**Client:** How does a nanobody grip a site where exposed phenylalanines lie among acidic side chains? My target is the putative N-acetyltransferase YjcF from Alphaproteobacteria.

Target: MPRPVISEATEISDLDACFSVRFDVFCIEQKVNQNAEFDGLDDYCRHYLATLDSVEIGTARVRPLDKRVVKIERVAVTRTHRNSGIGRRLVSRALDDARKRGYSTAFLNSQVHACPFYEKLGFLTETRIFSEEGIPHRGMRKTL

Starting nanobody: EVQLVESGGGLVQAGGSLRLSCVASGITIRNYMLAWYRQPPGNERDWVATITGSNEYYADSVKGRFTVSRDNAKNTLYLQMNSLEPEDTATYYCWDIRNQIWGQGTLVTVSS

This is the structural model for those sequences.
Amino acid sequence: MPRPVISEATEISDLDACFSVRFDVFCIEQKVNQNAEFDGLDDYCRHYLATLDSVEIGTARVRPLDKRVVKIERVAVTRTHRNSGIGRRLVSRALDDARKRGYSTAFLNSQVHACPFYEKLGFLTETRIFSEEGIPHRGMRKTL
Amino acid sequence: EVQLVESGGGLVQAGGSLRLSCVASGITIRNYMLAWYRQPPGNERDWVATITGSNEYYADSVKGRFTVSRDNAKNTLYLQMNSLEPEDTATYYCWDIRNQIWGQGTLVTVSS
Repeated sequence: MPRPVISEATEISDLDACFSVRFDVFCIEQKVNQNAEFDGLDDYCRHYLATLDSVEIGTARVRPLDKRVVKIERVAVTRTHRNSGIGRRLVSRALDDARKRGYSTAFLNSQVHACPFYEKLGFLTETRIFSEEGIPHRGMRKTL
Repeated sequence: EVQLVESGGGLVQAGGSLRLSCVASGITIRNYMLAWYRQPPGNERDWVATITGSNEYYADSVKGRFTVSRDNAKNTLYLQMNSLEPEDTATYYCWDIRNQIWGQGTLVTVSS
């Protein structure tokens, strides 16, 4: 059976694929405001893409906060491909690359329902629940 | 530099049809995410439709009446508007969400 490919998106077409997954999952499915989802910061971030048979099925964004800390953001897998390990592979690849680049800490704001997913990846809850775009979240952190 | 130029607006009777064009330069639109928005007189811009590499998405108010499409050879995004209603009167904009670039807009007026 074909396996999904996880890669860093560096070509314009790969970046557009990342954005298409985010639009589908966050804007259409989750009803996040489009101007909040696409916040003008993507040019300062690294992007990761999951594809199956050249079809985009998942993405993650990594934003440097300073020399030692990165933020993992915009983790999304299309509905039909969830629960098959793609999200884990995306985040694990992003964390591995951040560690190799010399970052010591990864941070993210997880939707509350997704906290167990990040806990299995070694993230620890850091903050109380807060609302972001009408959805409850928690801050989580991992030493790299 | 990215530029988007809309055209095709005009005056049309309710029930009529109109096709808007948005010619892009500075990007290749193949598989590129692009959107149509509209601004009714005295109101904020409202989302109309988005086309991605794989899918098309529509606001509920235009589903079944409007179709977004692209012509890669002409580097042009289209909005086909059928069964127009006076409430569709607005300035229509195309939007490059990636670069946060708007076109100048084209006015559509639907008369009763």

**Consultant:** It has to cover greasy rings while accommodating the nearby charges. Initially, binder Met33, Trp47, Thr50 and Tyr57 surround target Phe23, and binder Ile97 meets target Phe38. Numbering runs sequentially along each chain; substituted residues are the binder's, and their partners the target's. All structures and binding effects here are computed, not measured, and may be mistaken.

**Client:** What about leucine in place of Ile97 and lysine in place of Asn99, in CDR3?

**Consultant:** Predicted binding is stronger. Leu97 reaches Phe23 as well as Phe38, and Lys99 forms a salt bridge with Asp43 where asparagine had no steady partner. Either could help, and both carry forward into the best design so far.

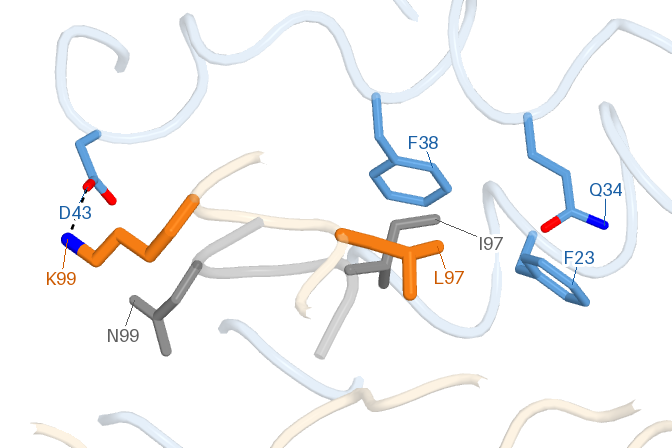
Leucine in place of Ile97 and lysine in place of Asn99 (old side chains gray, new orange), with target Phe23, Phe38 and Asp43 (blue). Dashes in these pictures mark polar contacts in a single prediction; only those that persist from model to model count as bonds in the text.

**Client:** Aspartate in place of Ser54, leucine in place of binder Glu56, arginine in place of Tyr57 and asparagine in place of Gln100?

**Consultant:** Predicted binding is far weaker, with no reliable pose. Losing tyrosine's packing against Phe23 and Ile28 may contribute.

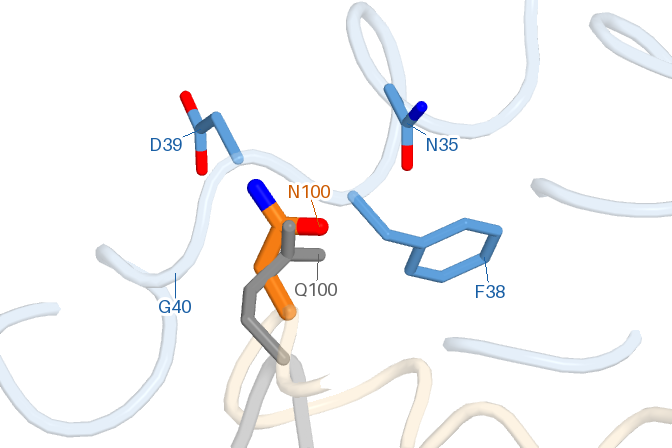
Asparagine in place of Gln100, with target Phe38 and Asp39.

**Client:** Phenylalanine in place of Arg30 and asparagine in place of Tyr57?

**Consultant:** Much weaker predicted binding, and the docking is uncertain. Arg30 in CDR1 only grazed Ile12, so the missing CDR2 ring seems the likelier cause.

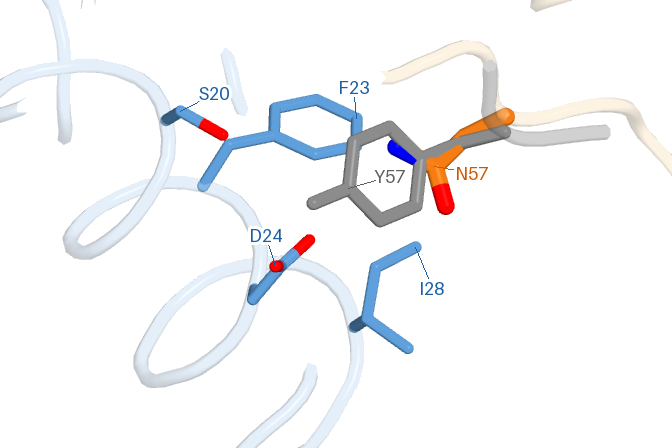
Asparagine in place of Tyr57, with target Phe23 and Ile28.

**Client:** Isoleucine in place of both Arg30 and Met33, arginine in place of Gly53 and methionine in place of Arg98?

**Consultant:** Binding is predicted to be far weaker. Ile33 keeps Phe19 but loses Phe23 and Phe38, while uncharged Met98 gives up the Asp43 salt bridge. Either loss could matter.

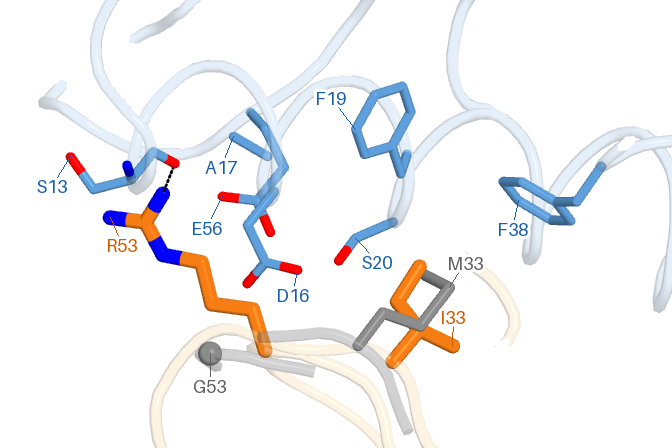
Isoleucine in place of Met33 and arginine in place of Gly53, with target Asp16, Phe19 and Phe38.

**Client:** Histidine in place of Thr50, phenylalanine in place of Tyr57, and arginine in place of both Gly53 and Leu97?

**Consultant:** Predicted binding weakens sharply, leaving no trustworthy pose. A charge at 97 plausibly suits Phe23 and Phe38 less than leucine does.

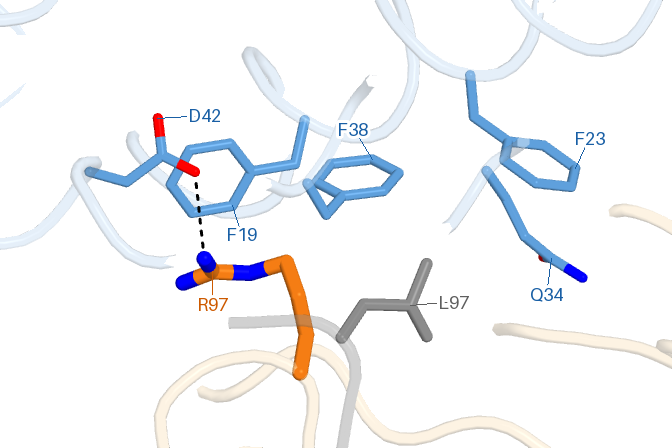
Arginine in place of Leu97, with target Phe23 and Phe38.

**Client:** Serine in place of Tyr57, methionine in place of Leu97, glutamate in place of Arg98 and leucine in place of Gln100?

**Consultant:** This variant's predicted binding is much weaker. Its placement is unresolved, but glutamate might repel Asp43, arginine's former partner.

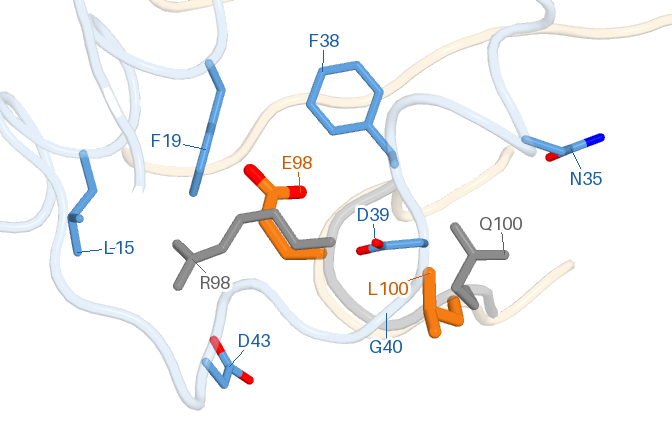
Glutamate in place of Arg98 and leucine in place of Gln100, overlaid on the earlier pose, with target Phe38 and Asp43.

**Client:** Histidine in place of Asn31, tryptophan in place of Tyr57, and asparagine in place of both Thr52 and Lys99?

**Consultant:** Predicted binding is about the same, so none is kept. Trp57 adds a hydrogen bond to Asp24, and Asn52 one to Asp16's backbone. Lysine's Asp43 bridge and two other bonds to Asp16 disappear, perhaps cancelling the gains.

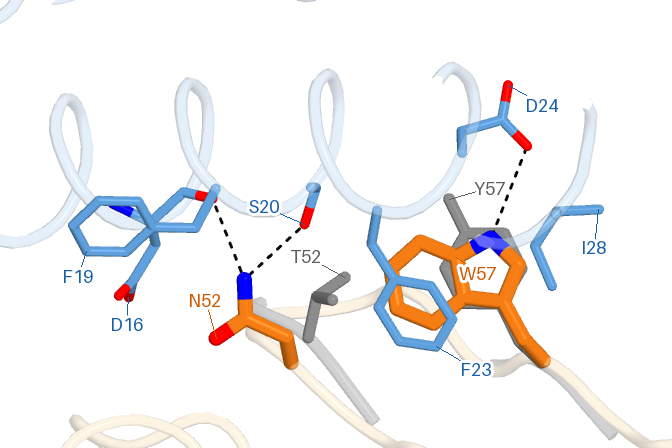
Tryptophan in place of Tyr57 and asparagine in place of Thr52, with target Asp16, Phe23 and Asp24.

**Client:** Asparagine in place of both Thr52 and Gln100, lysine in place of Asn55 and tryptophan in place of Tyr57?

**Consultant:** Stronger predicted binding makes this the best design so far, with all four carried forward. Trp57 spreads across Ser20, Phe23, Asp24 and Ile28, and previously idle position 55 bridges to target Asp24 and Glu56, although Asn100 drops a bond to Phe38's backbone. The previous variant also has Asn52 and Trp57, so adding Lys55 while retaining Lys99 may make the difference.

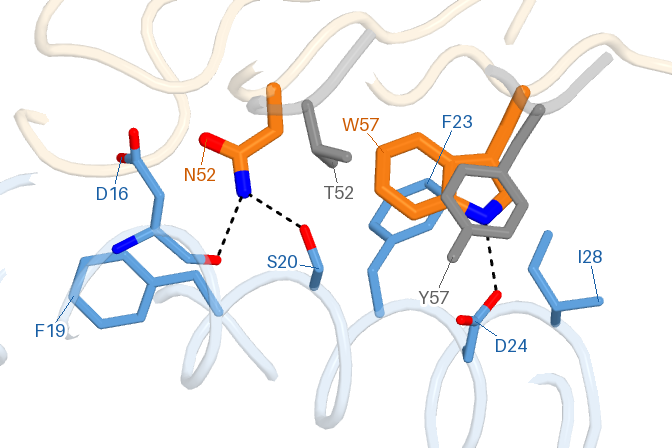
Tryptophan in place of Tyr57 and asparagine in place of Thr52, with target Ser20, Phe23 and Asp24.

**Client:** Methionine in place of Asn52, leucine in place of Arg98, and arginine in place of both Trp57 and Lys99?

**Consultant:** Predicted binding becomes far weaker. Arg57 pairs with Asp24, but Lys55 no longer does. Both Asp43 bridges and asparagine's hydrogen bonds also vanish, probably outweighing the new pairing.

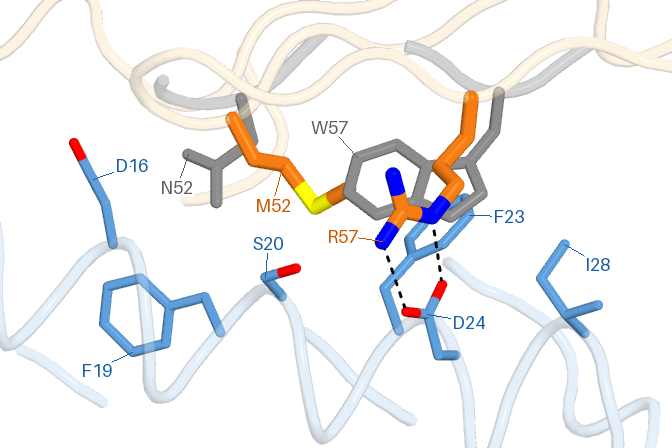
Arginine in place of Trp57 and methionine in place of Asn52, with target Phe23 and Asp24.

**Client:** Proline in place of both Trp57 and Asn100, histidine in place of Trp95 and lysine in place of Arg98?

**Consultant:** Much weaker binding is predicted, without a dependable pose. Two large packing surfaces go, and prolines may distort the backbone.

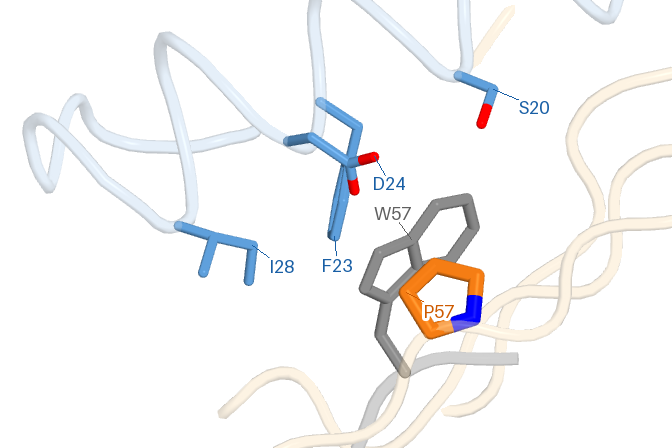
Proline in place of Trp57, with target Phe23 and Ile28.

**Client:** Phenylalanine in place of Asn31, Trp57 and Leu97, with glutamate in place of Gly53?

**Consultant:** Predicted binding is far weaker. Positions 31 and 97 keep their partners, but Phe57 retains only Phe23 and cannot hydrogen-bond to Asp24. That acid also loses Lys55, possibly compounding the cost.

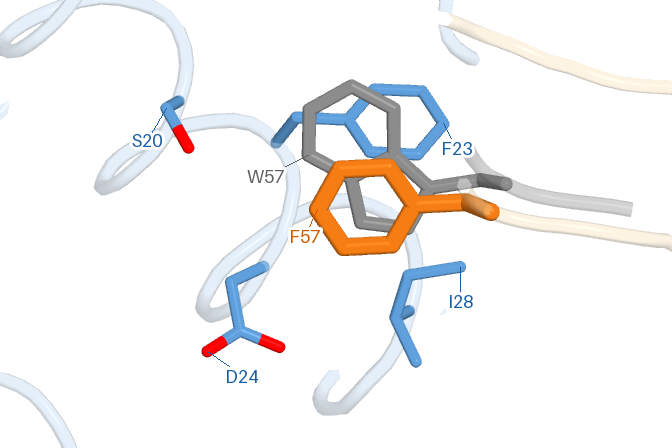
Phenylalanine in place of Trp57, with target Phe23 and Asp24.

**Client:** Phenylalanine in place of Met33, serine in place of both Asn52 and Lys55, and asparagine in place of Leu97?

**Consultant:** The prediction is much weaker binding. Phe33 touches more of the target, but apparently cannot offset losing lysine's salt bridges and leucine's contact with Phe23.

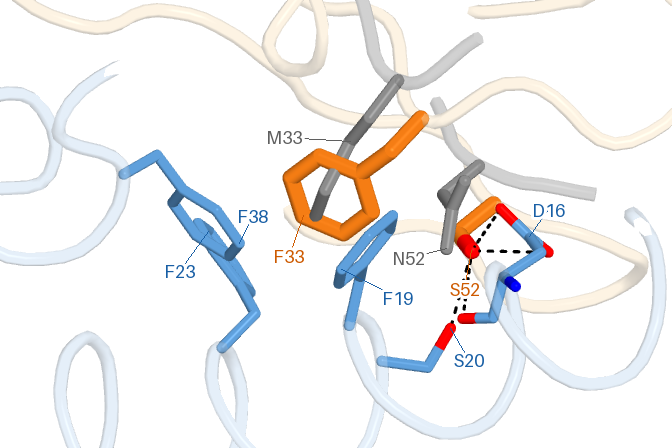
Phenylalanine in place of Met33 and serine in place of Asn52, with target Phe19, Ser20 and Phe23.

**Client:** Tyrosine in place of Asn52 and phenylalanine in place of Arg98?

**Consultant:** Far weaker predicted binding. Both rings find packing, but asparagine's bonds to Asp16 and Ser20 go, as do the Arg98–Asp43 and Lys55–Asp24 bridges. Packing seems a poor exchange for these polar links.

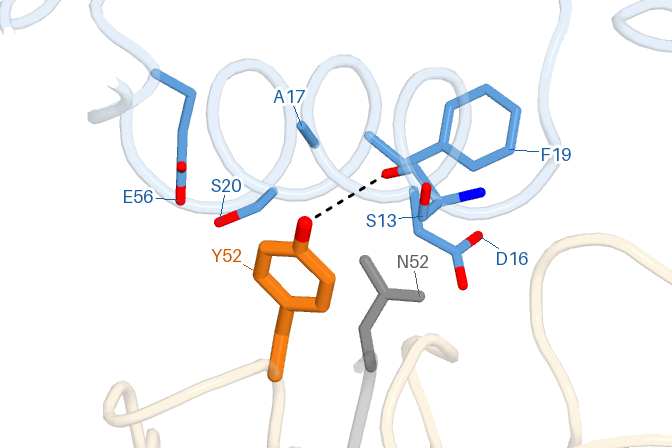
Tyrosine in place of Asn52, with target Asp16 and Ser20.

**Client:** Arginine in place of Asn52, asparagine in place of Lys55, tyrosine in place of Trp57 and isoleucine in place of Leu97?

**Consultant:** Predicted binding weakens greatly, and no pose is convincing. Three substitutions restore starting residues, while arginine may be too long for asparagine's spot beside Ser20.

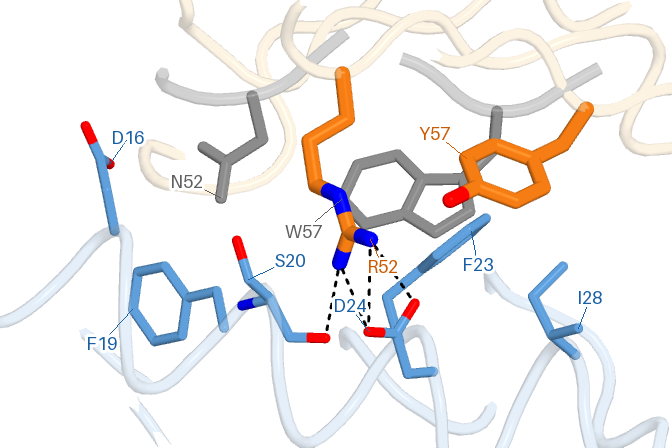
Tyrosine in place of Trp57 and arginine in place of Asn52, with target Ser20 and Phe23.

**Client:** Aspartate in place of Gly53 and tyrosine in place of Trp95?

**Consultant:** Predicted binding hardly changes, and neither is kept. Tyr95 trades Gln34 packing for a hydrogen bond to Asn35. Asp53 sits near like-charged Asp16, and Lys55 loses target Glu56; the contacts don't explain why this is tolerated.

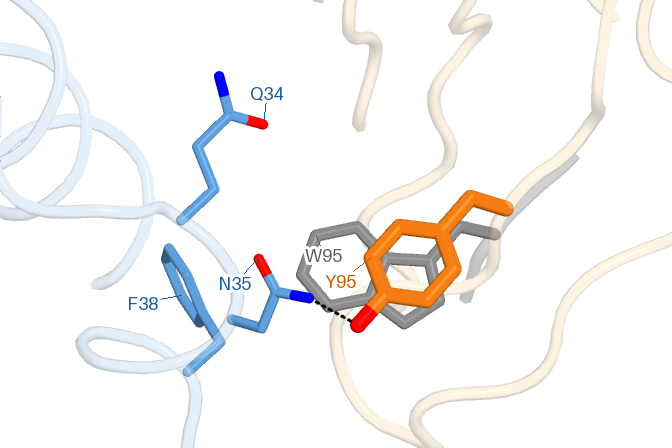
Tyrosine in place of Trp95, with target Gln34 and Asn35.

**Client:** Serine in place of Asn52 and tyrosine in place of Trp57?

**Consultant:** Here predicted binding is weaker. The smaller residues still hydrogen-bond to Asp16 and Asp24 respectively, but both lose Ser20, which may account for the decline.

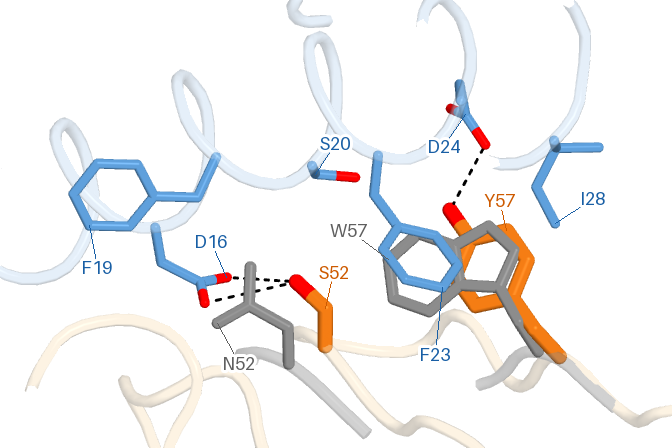
Tyrosine in place of Trp57 and serine in place of Asn52, with target Asp16, Ser20 and Asp24.

**Client:** Isoleucine in place of Thr50, serine in place of Asn52, leucine in place of Trp57 and aspartate in place of Trp95?

**Consultant:** Predicted binding is much weaker, with the arrangement uncertain. Leucine lacks tryptophan's broad face and its donor for Asp24, one possible cause.

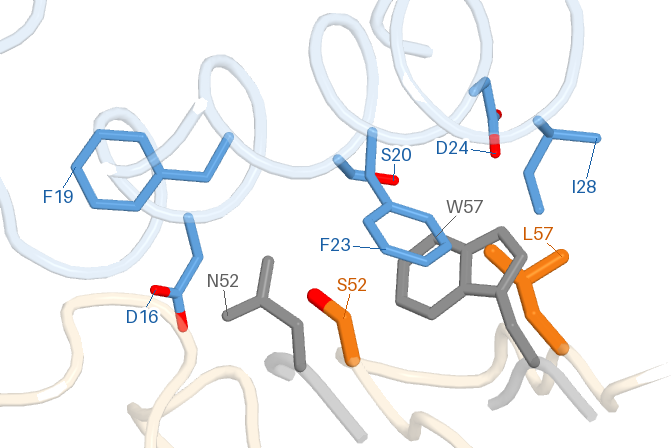
Leucine in place of Trp57 and serine in place of Asn52, with target Ser20 and Asp24.

**Client:** Leucine in place of Thr50 and asparagine in place of Trp95?

**Consultant:** Predicted binding holds roughly level, so neither carries forward. Leu50 still meets Phe23. Position 95 lets go of Gln34 and Asn35, but binder Leu97 picks up Gln34, perhaps compensating.

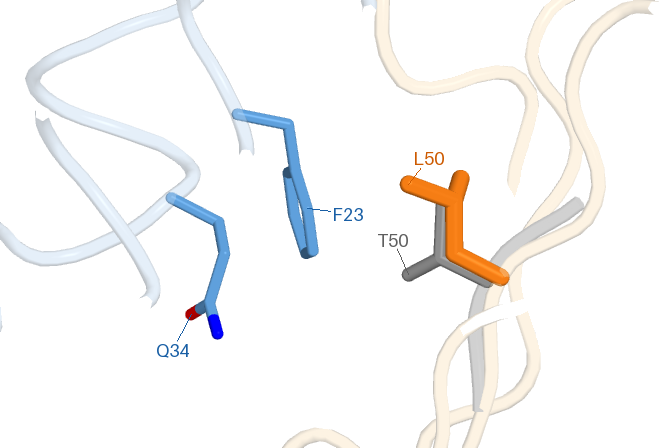
Leucine in place of Thr50, with target Phe23 and Gln34.

**Client:** Which design comes out best overall?

**Consultant:** The one carrying Asn52, Lys55, Trp57, Leu97, Lys99 and Asn100. Its predicted binding is far stronger than the starting nanobody's, with a confidently modelled interface.

Final design: EVQLVESGGGLVQAGGSLRLSCVASGITIRNYMLAWYRQPPGNERDWVATINGSKEWYADSVKGRFTVSRDNAKNTLYLQMNSLEPEDTATYYCWDLRKNIWGQGTLVTVSS

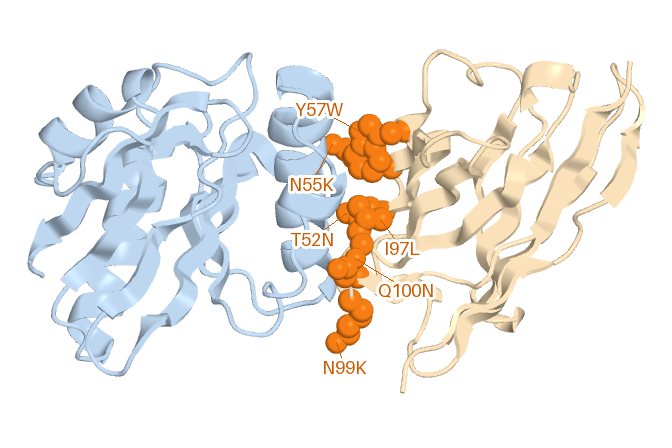
The final complex, with the target pale blue, the binder pale orange and changed side chains as orange spheres.

**Client:** So what does this target want?

**Consultant:** The predictions favor hydrophobic cover for target Phe23, Ile28 and Phe38, supplied by binder Met33, framework Trp47, Trp57 and Leu97. Position 57 does best with a broad ring that also donates a hydrogen bond, and 52 with a compact amide reaching Asp16 and Ser20. Around these, positive charges meet the target's acids: Lys55 with Asp24 and Glu56, and Arg98 and Lys99 with Asp43. Binder positions 50 and 95 look more forgiving.

The predictions disfavor a nonaromatic residue at 57, bulk at 52, polarity at 97 and replacing Arg98. Since the substitutions all come in groups, each individual preference remains an inference.